# Editing a nanobody against translation initiation factor IF-1

Target, translation initiation factor IF-1: MAKDDVIEVDGKVVDTMPNAMFTVELENGHQVLATISGKIRKNYIRILPGDKVQVELSPYDLTRGRITYRFK

Starting nanobody (VHH): QVQLVESGGGLVQAGGSLRLSCTASGYISSVYFFAWYRQAPGKERELVAAIPRNGATTYADSVKGRFTISRDNTKNTVSLQMDSLKPEDTAVYYCNALVVRPGSRRLRNFWGQGTQVTVSS

Computed backbone of the complex, before any changes:
């Protein structure tokens, strides 16, 4: 996936799921199913309900994304 | 600047129909997602219907089968056809859009000012 094709959005984690997947709620209440990025995994960053995160959305599947950053 | 302008609200008798329309204009590369929300007095704003750019529509259970959301991507317009209206549908209806602006990869959230729908018995 080319870097220029990704869409970035901020959201809040509202649920954790098996296989390191997460439900992220956007400001308008829309929910996206997200995995974690390799950077998140390699740095042992835990993602918990209530965390504020940045998500990259797929241009091919608007309901799916990837968490790339956890805000403090 | 991005603006969302709603139209089509009004007063209608129970069992009647209304069509809401909303146009997103201004500094827009694309509209990723349109939605209609509503808020009745003393209640929280609730999702009514949503339509992603190229995905399946979503409806609240309370309106399923009666309301139809559609969009025209060439005009950046979303519509909500509301049939078989009930007094419970009385609310301010808000247009919502998640927008990508030129030169940005960040999704920005925009709301219209709302349009009143009143359904009398």
């Amino acid at each position: 996936m080319a870097k220029d094709d990704v869409i970035e959005v901020d959201g809040k984690v509202v649920d954790t799921m098996p296989n390191a997947m997460f439900t992220v709620e956007l400001e308008n209440g829309h929910q996206v199913l997200a995995t974690i990025s390799g950077k998140i995994r390699k740095n042992y960053i835990r993602i918990l309900p209530g965390d504020k995160v940045q998500v990259e959305l797929s241009p091919y599947d608007l309901t799916r994304g990837r968490i790339t950053y956890r805000f403090k | 600047q991005v603006q969302l302008v709603e139209s089509g609200g009004g007063l209608v008798q129970a069992g009647g129909s209304l069509r809401l329309s909303c146009t997103a204009s201004g500094y827009i590369s694309s509209v990723y997602f349109f939605a209609w929300y509503r808020q009745a007095p003393g209640k929280e704003r609730e999702l009514v219907a949503a339509i992603p750019r190229n995905g399946a529509t979503t409806y609240a259970d309370s309106v399923k089968g009666r309301f139809t959301i559609s969009r025209d991507n060439t005009k950046n317009t979303v519509s909500l056809q509301m049939d078989s209206l009930k007094p419970e549908d009385t609310a301010v209806y808000y247009c919502n859009a998640l927008v990508v602006r030129p030169g940005s990869r960040r999704l920005r959230n925009f709301w219209g000012q709302g349009t009143q729908v009143t359904v009398s018995s």

The site on IF-1 includes a strand running from Val6 to Asp10, the stretch from Leu26 to His30, and a loop carrying Pro59, Tyr60, Leu62 and Thr63. Residues are numbered sequentially along each chain, without an antibody numbering scheme. All structures and outcomes here are a model's predictions, and none was measured in a laboratory.

Each mutant edits the nanobody and is compared with the working design, the best one up to that point.

## CDR3 and the target's Glu27, Asn28 and strand

Q: The nanobody's Leu98 rests against target Asn28, and its Asn109 against target Glu27. What follows from changing leucine 98 to glutamate and asparagine 109 to aspartate?

A: Predicted binding is weaker, and the pair is dropped. The model finds no reliable placement for the mutant. New negative charges near Glu27 may be repelled, though neither edit can be blamed individually.

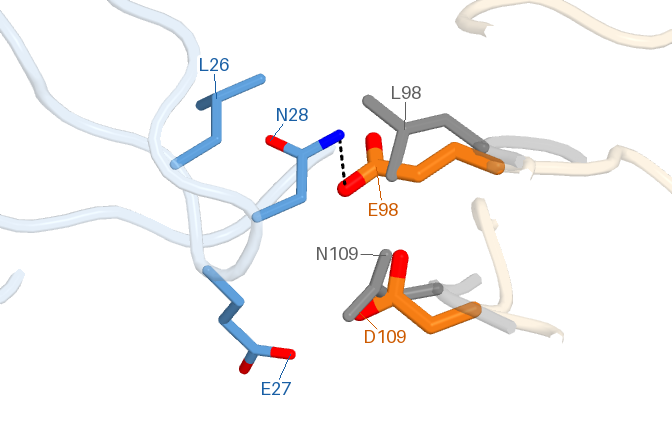
Leucine 98 to glutamate and asparagine 109 to aspartate near target Leu26, Glu27 and Asn28, with old side chains gray, new ones orange and target residues blue. Here and below, any dashes link polar atoms that lie close in one sampled model; only those that persist from model to model count as bonds in the text.

Q: Arg101 in CDR3 makes no consistent contact with IF-1. What does arginine 101 to leucine do?

A: It is predicted to be harmless but brings no gain, so it is not kept. Leucine also stays clear of the target, which probably explains why the charge matters little.

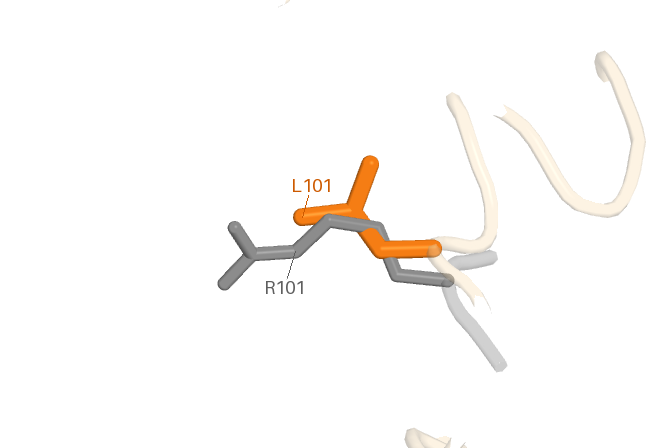
Arginine 101 to leucine, with no target residue near enough to draw.

Q: Leu107 lies against target Ile7 and Val9 and forms a backbone-to-backbone hydrogen bond with Glu8. How does leucine 107 to glycine fare?

A: Predicted binding is about the same, and leucine stays. Glycine retains the backbone bond, while the nanobody's Leu98 picks up contact with Val9. Together these may make up for the missing side chain.

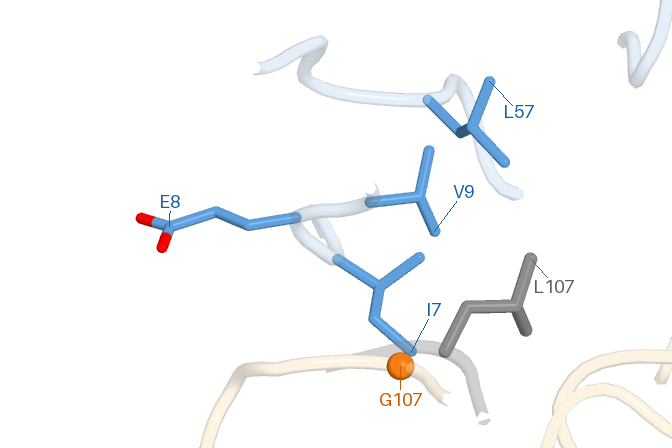
Leucine 107 to glycine beside target Ile7, Glu8, Val9 and Leu57.

## CDR1 and CDR2 around target His30 and Leu62

Q: Phe33 in CDR1 sits against target His30. What is the effect of phenylalanine 33 to leucine?

A: The mutant holds level in silico and is set aside. Leucine reaches His30 too, suggesting that this contact does not require an aromatic ring.

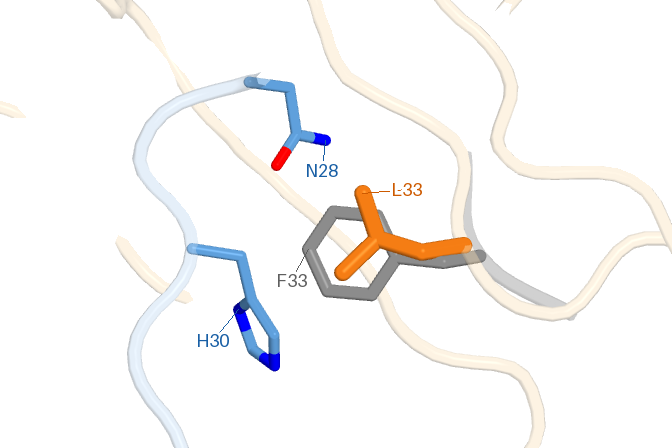
Phenylalanine 33 to leucine near target Asn28 and His30.

Q: Pro52 in CDR2 presses on target Leu62. What happens with proline 52 to methionine?

A: Predicted binding is far stronger, and this becomes the working design. Methionine only brushes target His30, Leu62 and Thr63, but the nanobody's Asn54 gains a hydrogen bond to the backbone of target Tyr60. Such light contact hardly explains the gain. Removing proline's backbone constraint may let CDR2 settle better against the target loop.

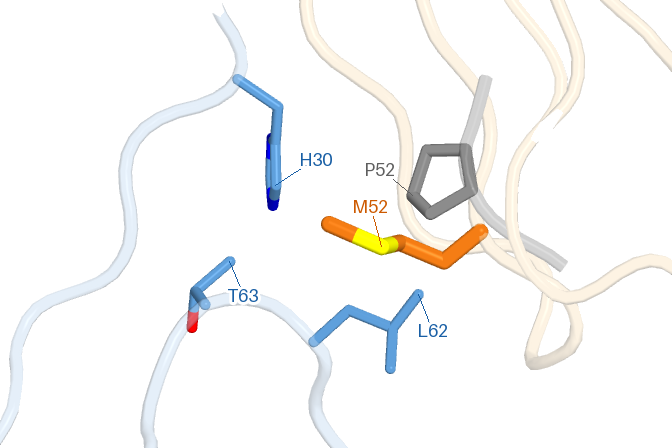
Proline 52 to methionine among target His30, Leu62 and Thr63.

Q: Tyr32 in CDR1 now covers target Ile7, Pro59 and Leu62. What comes of tyrosine 32 to alanine?

A: The edit is predicted to be very harmful and is discarded. Alanine merely grazes Leu62, so the likely cost is leaving this nonpolar patch largely uncovered.

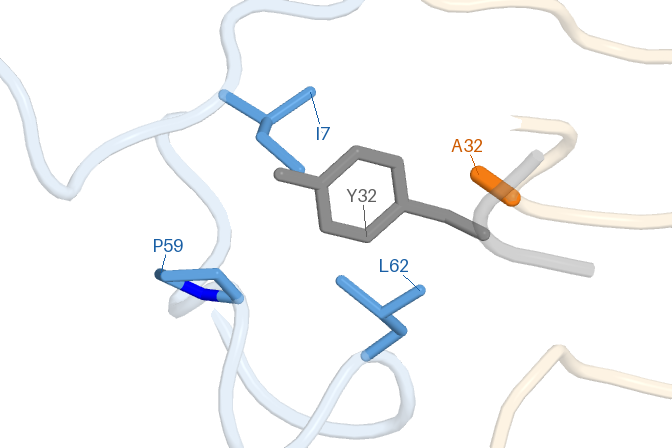
Tyrosine 32 to alanine facing target Ile7, Pro59 and Leu62.

Q: With Tyr32 on that same patch and Phe33 on target His30, what is the result of tyrosine 32 to lysine plus phenylalanine 33 to glutamine?

A: This mutant underperforms badly in silico and is rejected. No dependable binding pose emerges. Charged and polar groups plausibly shed their water for little return on this surface, but the two edits cannot be separated.

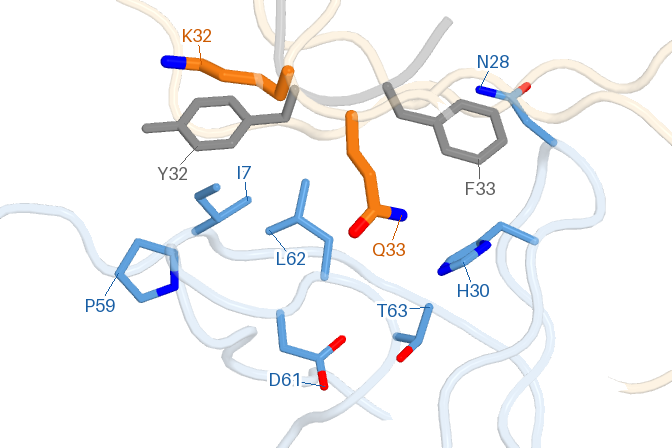
Tyrosine 32 to lysine and phenylalanine 33 to glutamine, with target residues including Ile7, His30, Pro59 and Leu62.

## The base of CDR3 and target Asn28

Q: The nanobody's Asn96 touches target Asn28 and hydrogen-bonds to it. How does asparagine 96 to leucine compare?

A: Predicted binding is much weaker, so asparagine stays. The model cannot place this mutant with confidence. Leucine is similar in size but has no side-chain donor or acceptor, which suggests that Asn28 needs a polar partner here.

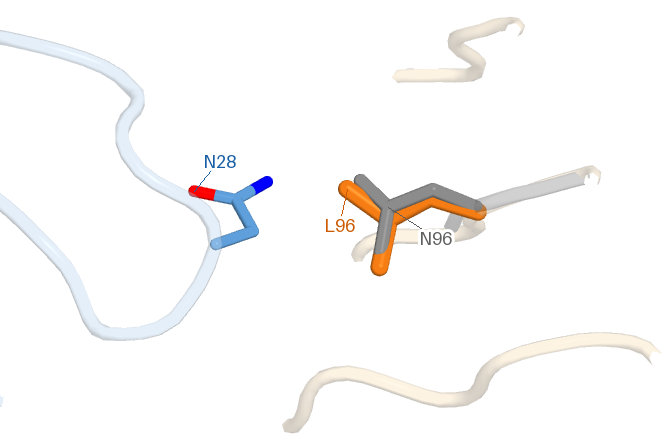
Asparagine 96 to leucine beside target Asn28, with the mutant laid onto the earlier design's pose.

## The margins of CDR1 and CDR3

Q: Neither Ser30 nor Phe34 in CDR1 touches IF-1 consistently. What do serine 30 to isoleucine and phenylalanine 34 to methionine do together?

A: The pair is predicted to be helpful, and both edits enter the working design. Neither new residue makes a lasting target contact, and the nanobody's Val100 loses touch with target Ile7. The contacts do not explain the gain, although a change in CDR1's shape is possible.

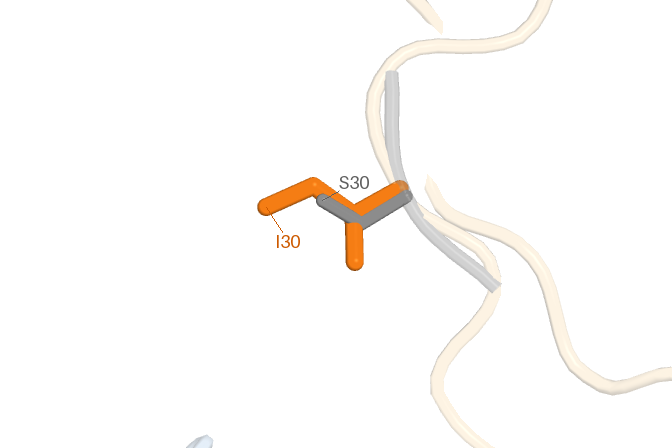
Serine 30 to isoleucine, with no target residue within drawing range.

Q: Val99 in CDR3 also lacks a stable target contact. What about valine 99 to isoleucine?

A: Predicted binding hardly moves, and the edit is not adopted here. Isoleucine likewise stays off the target, as might be expected of so conservative a swap. The nanobody's Asn109 loses contact with target Glu27 at no evident cost.

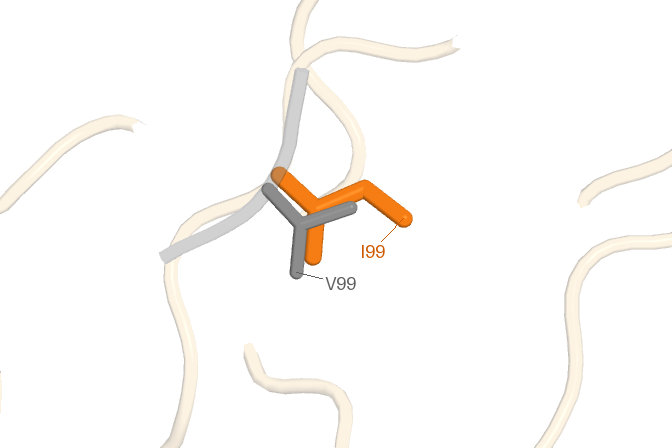
Valine 99 to isoleucine, with no target residue close enough to show.

Q: Arg105 leans on target Val6 and pairs its backbone with that of Glu8. What does arginine 105 to asparagine change?

A: In silico it is a tie, and arginine remains. Asparagine keeps the backbone bond and lies against Glu8, while the nanobody's Tyr37 and Asn109 stop packing against target Asn28 and Glu27, respectively. As at position 107, the main chain seems to matter more than the side chain.

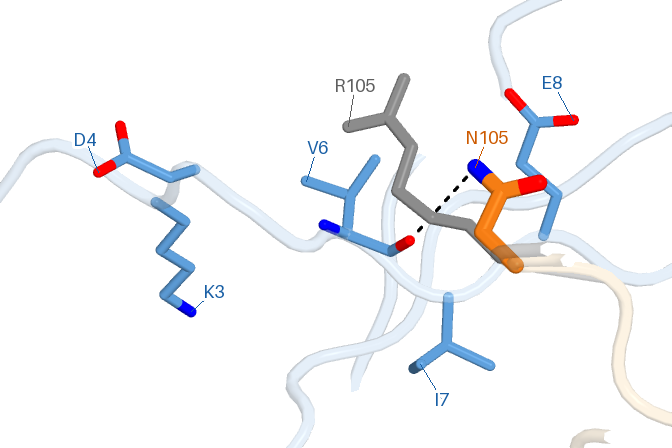
Arginine 105 to asparagine near target Lys3, Asp4, Val6, Ile7 and Glu8.

## Around the target's Pro59 loop and Asn28

Q: Tyr32 still spans target Ile7, Pro59 and Leu62. How does tyrosine 32 to proline turn out?

A: It outperforms the working design in silico and replaces it. Proline gives up Ile7 but holds Pro59 and Leu62. The nanobody's Ile30 now reaches target Met1 and Tyr60, and its Phe33 reaches Leu62. Unlike alanine, proline may both cover the patch and fix CDR1 in a shape that brings its neighbors in.

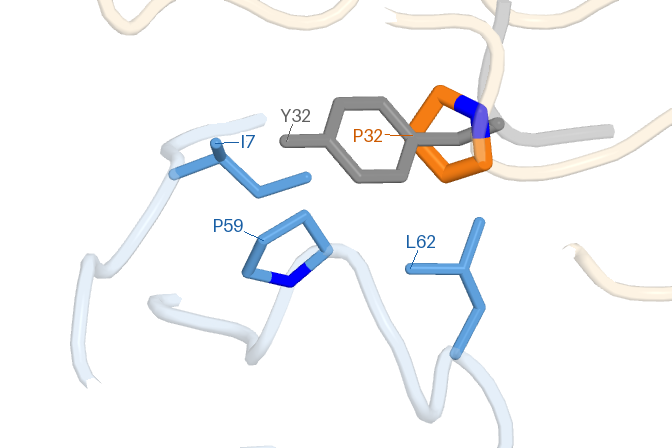
Tyrosine 32 to proline by target Ile7, Pro59 and Leu62.

Q: Phe33 contacts target His30 and Leu62, Arg53 lies on target Tyr60, and Val99 has no regular partner. What results from phenylalanine 33 to tyrosine, arginine 53 to leucine and valine 99 to isoleucine?

A: Predicted binding is stronger, and all three are carried forward. The contact partners are unchanged, so the reason is uncertain. Leucine may be a better nonpolar match for the Tyr60 ring. The edit at 99 made no difference alone earlier, which points toward 33 or 53 without singling out either.

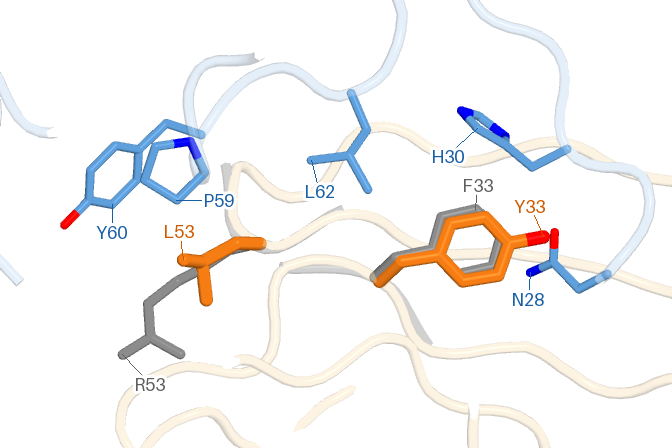
Phenylalanine 33 to tyrosine and arginine 53 to leucine, with target Asn28, His30, Pro59, Tyr60 and Leu62.

Q: The nanobody's Ile30 touches target Met1, Pro59 and Tyr60, its Tyr33 touches His30 and Leu62, and its Leu98 touches Asn28. What follows from isoleucine 30 to leucine, tyrosine 33 to serine and leucine 98 to tyrosine?

A: The combination is predicted to be harmful and is left behind. Leu30 misses Tyr60, Ser33 only skims Leu62, and the nanobody's Met52 and Asn109 lose target Thr63 and Glu27. Tyr98 meets target Leu26 and Asn28 and hydrogen-bonds to the Glu27 backbone, while the nanobody's Tyr37 bonds to Asn28 and Leu107 reaches Leu62. The lost CDR1 packing may outweigh these additions, though no edit is isolated.

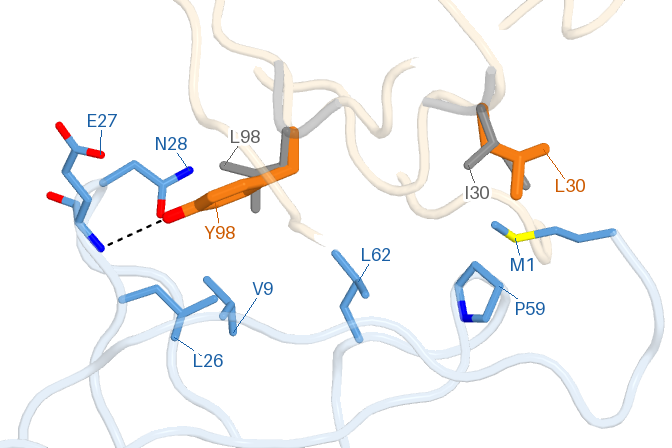
Leucine 98 to tyrosine and isoleucine 30 to leucine, with target residues including Met1, Leu26, Glu27, Asn28 and Pro59.

Q: Leu98 again starts against target Asn28. What does leucine 98 to asparagine do alone?

A: It underperforms in silico, so leucine is retained. Asparagine hydrogen-bonds to Asn28, but the nanobody's Ile30 loses target Tyr60. A new hydrogen bond must repay the cost of displacing water, and this position seems better served by a nonpolar side chain.

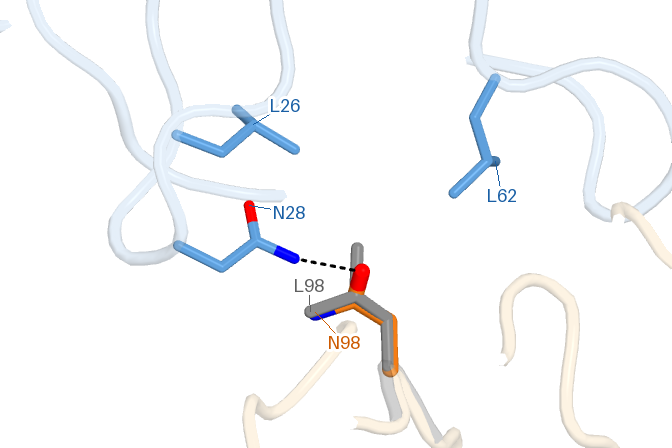
Leucine 98 to asparagine near target Leu26, Asn28 and Leu62.

Q: Pro32 nestles against target Pro59 and Leu62. What is the effect of proline 32 to methionine?

A: Weaker binding is predicted, and proline stays. Methionine touches the same residues, but the nanobody's Ile30 loses Pro59 and Tyr60, and its Leu53 loses Tyr60. This supports the idea that proline helps by positioning the residues around it.

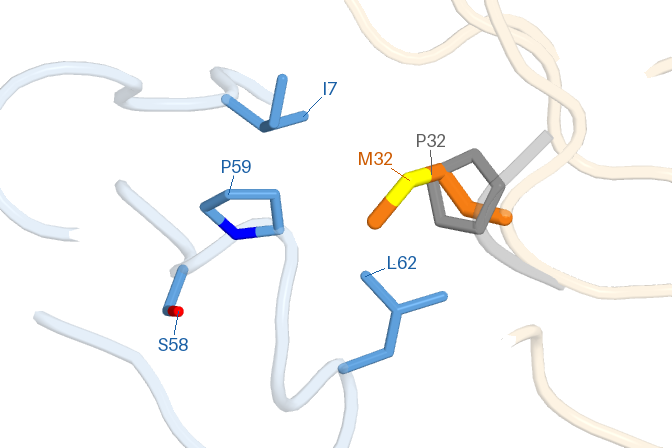
Proline 32 to methionine beside target Ile7, Ser58, Pro59 and Leu62.

## Side chains at the target's acidic residues and loops

Q: Arg105 now forms salt bridges with target Glu8 and Glu56 and hydrogen-bonds to the Val6 and Glu8 backbones, while Asn109 rests on Glu27. How do arginine 105 to lysine and asparagine 109 to serine fare?

A: They are predicted to be harmless, with no advantage, and are not kept. Lysine preserves only the backbone bond to Glu8. Ser109 and the nanobody's Trp111 hydrogen-bond to Glu27, and Asn96 takes over packing on target Asn28 from Leu98. Gains may offset losses, or the salt bridges may contribute little.

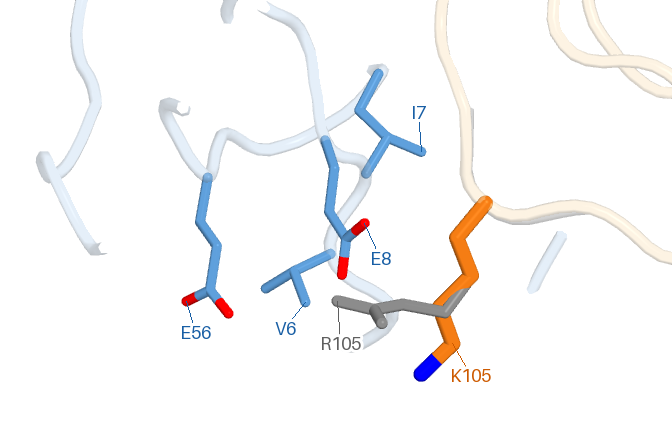
Arginine 105 to lysine with target Val6, Ile7, Glu8 and Glu56.

Q: Tyr33 contacts target His30 and Leu62. What happens with tyrosine 33 to tryptophan?

A: Predicted binding is essentially unchanged, and tyrosine remains. Tryptophan keeps both partners, and the nanobody's Met52 adds contact with target Asp61. There appears to be room for a larger ring but no reward for it.

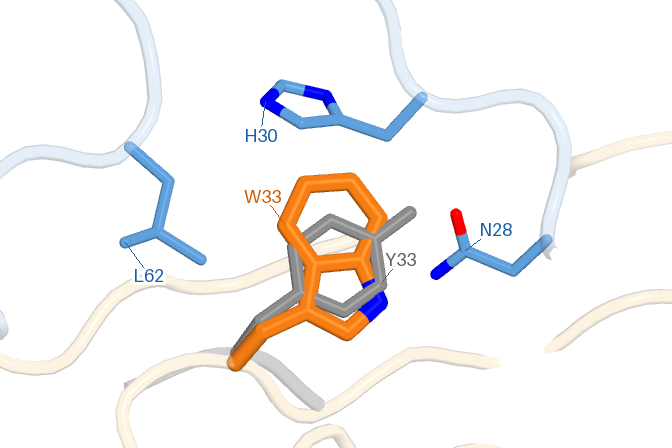
Tyrosine 33 to tryptophan near target Asn28, His30 and Leu62.

Q: Leu53 lies on target Tyr60, Asn54 hydrogen-bonds to the Tyr60 backbone, and Arg106 forms a salt bridge with target Asp10. What comes of leucine 53 to phenylalanine, asparagine 54 to arginine and arginine 106 to methionine?

A: The mutant matches the working design in silico and is not adopted. Phe53 and Arg54 both lie against Tyr60, Met106 rests on target Glu8, and the nanobody's Met52 loses Thr63. The hydrogen bond and salt bridge appear replaceable, perhaps because new packing compensates.

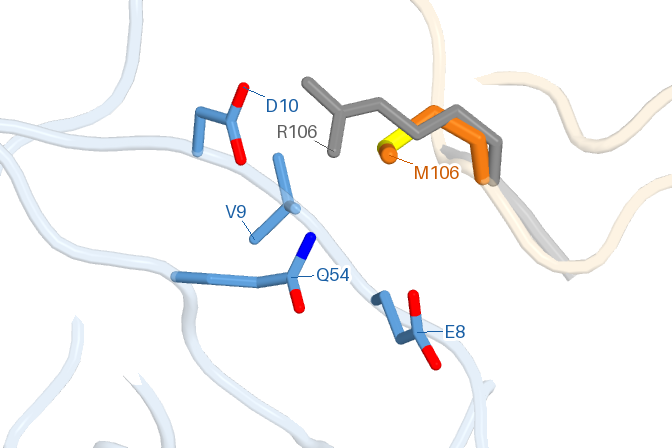
Arginine 106 to methionine by target Glu8, Val9, Asp10 and Gln54.

## What IF-1 asks of a binder

The best design overall carries Ile30, Pro32, Tyr33, Met34, Met52, Leu53 and Ile99. Its interface is modelled with confidence, and its predicted binding is far stronger than that of the starting nanobody.

Its sequence: QVQLVESGGGLVQAGGSLRLSCTASGYISIVPYMAWYRQAPGKERELVAAIMLNGATTYADSVKGRFTISRDNTKNTVSLQMDSLKPEDTAVYYCNALIVRPGSRRLRNFWGQGTQVTVSS

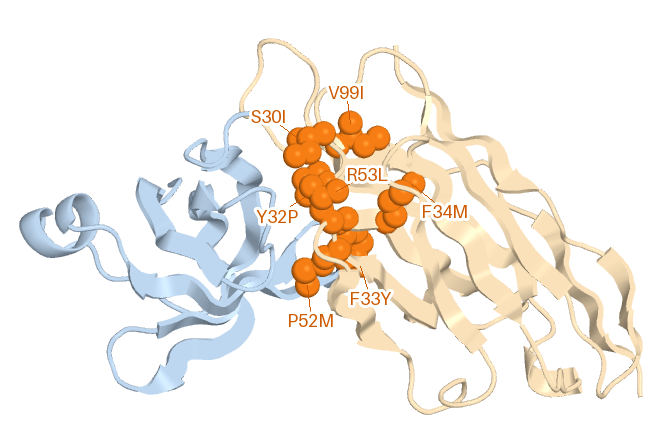
The whole complex, with IF-1 pale blue, the nanobody pale orange and side chains that differ from the start as orange spheres.

The predictions favor nonpolar cover for the target's Pro59, Tyr60 and Leu62. Proline at nanobody position 32 fares best among the residues tried there, apparently by bringing Ile30 into play. Methionine at 52 gives a large predicted gain over proline. Position 33 accepts leucine or an aromatic ring against target His30, and leucine or phenylalanine at 53 suits Tyr60.

At target Asn28, the predictions favor a hydrogen-bonding asparagine at 96 and a nonpolar leucine at 98, supported by the framework's Tyr37 and Trp111. Along the target strand, the backbones of nanobody residues 105 and 107 pair with Glu8, while their side chains and the nearby salt bridges look negotiable.

The predictions argue against alanine or methionine at 32, leucine at 96 and asparagine at 98. On the less certain evidence of combined edits, they also discourage lysine at 32, serine or glutamine at 33, and added negative charge near target Glu27.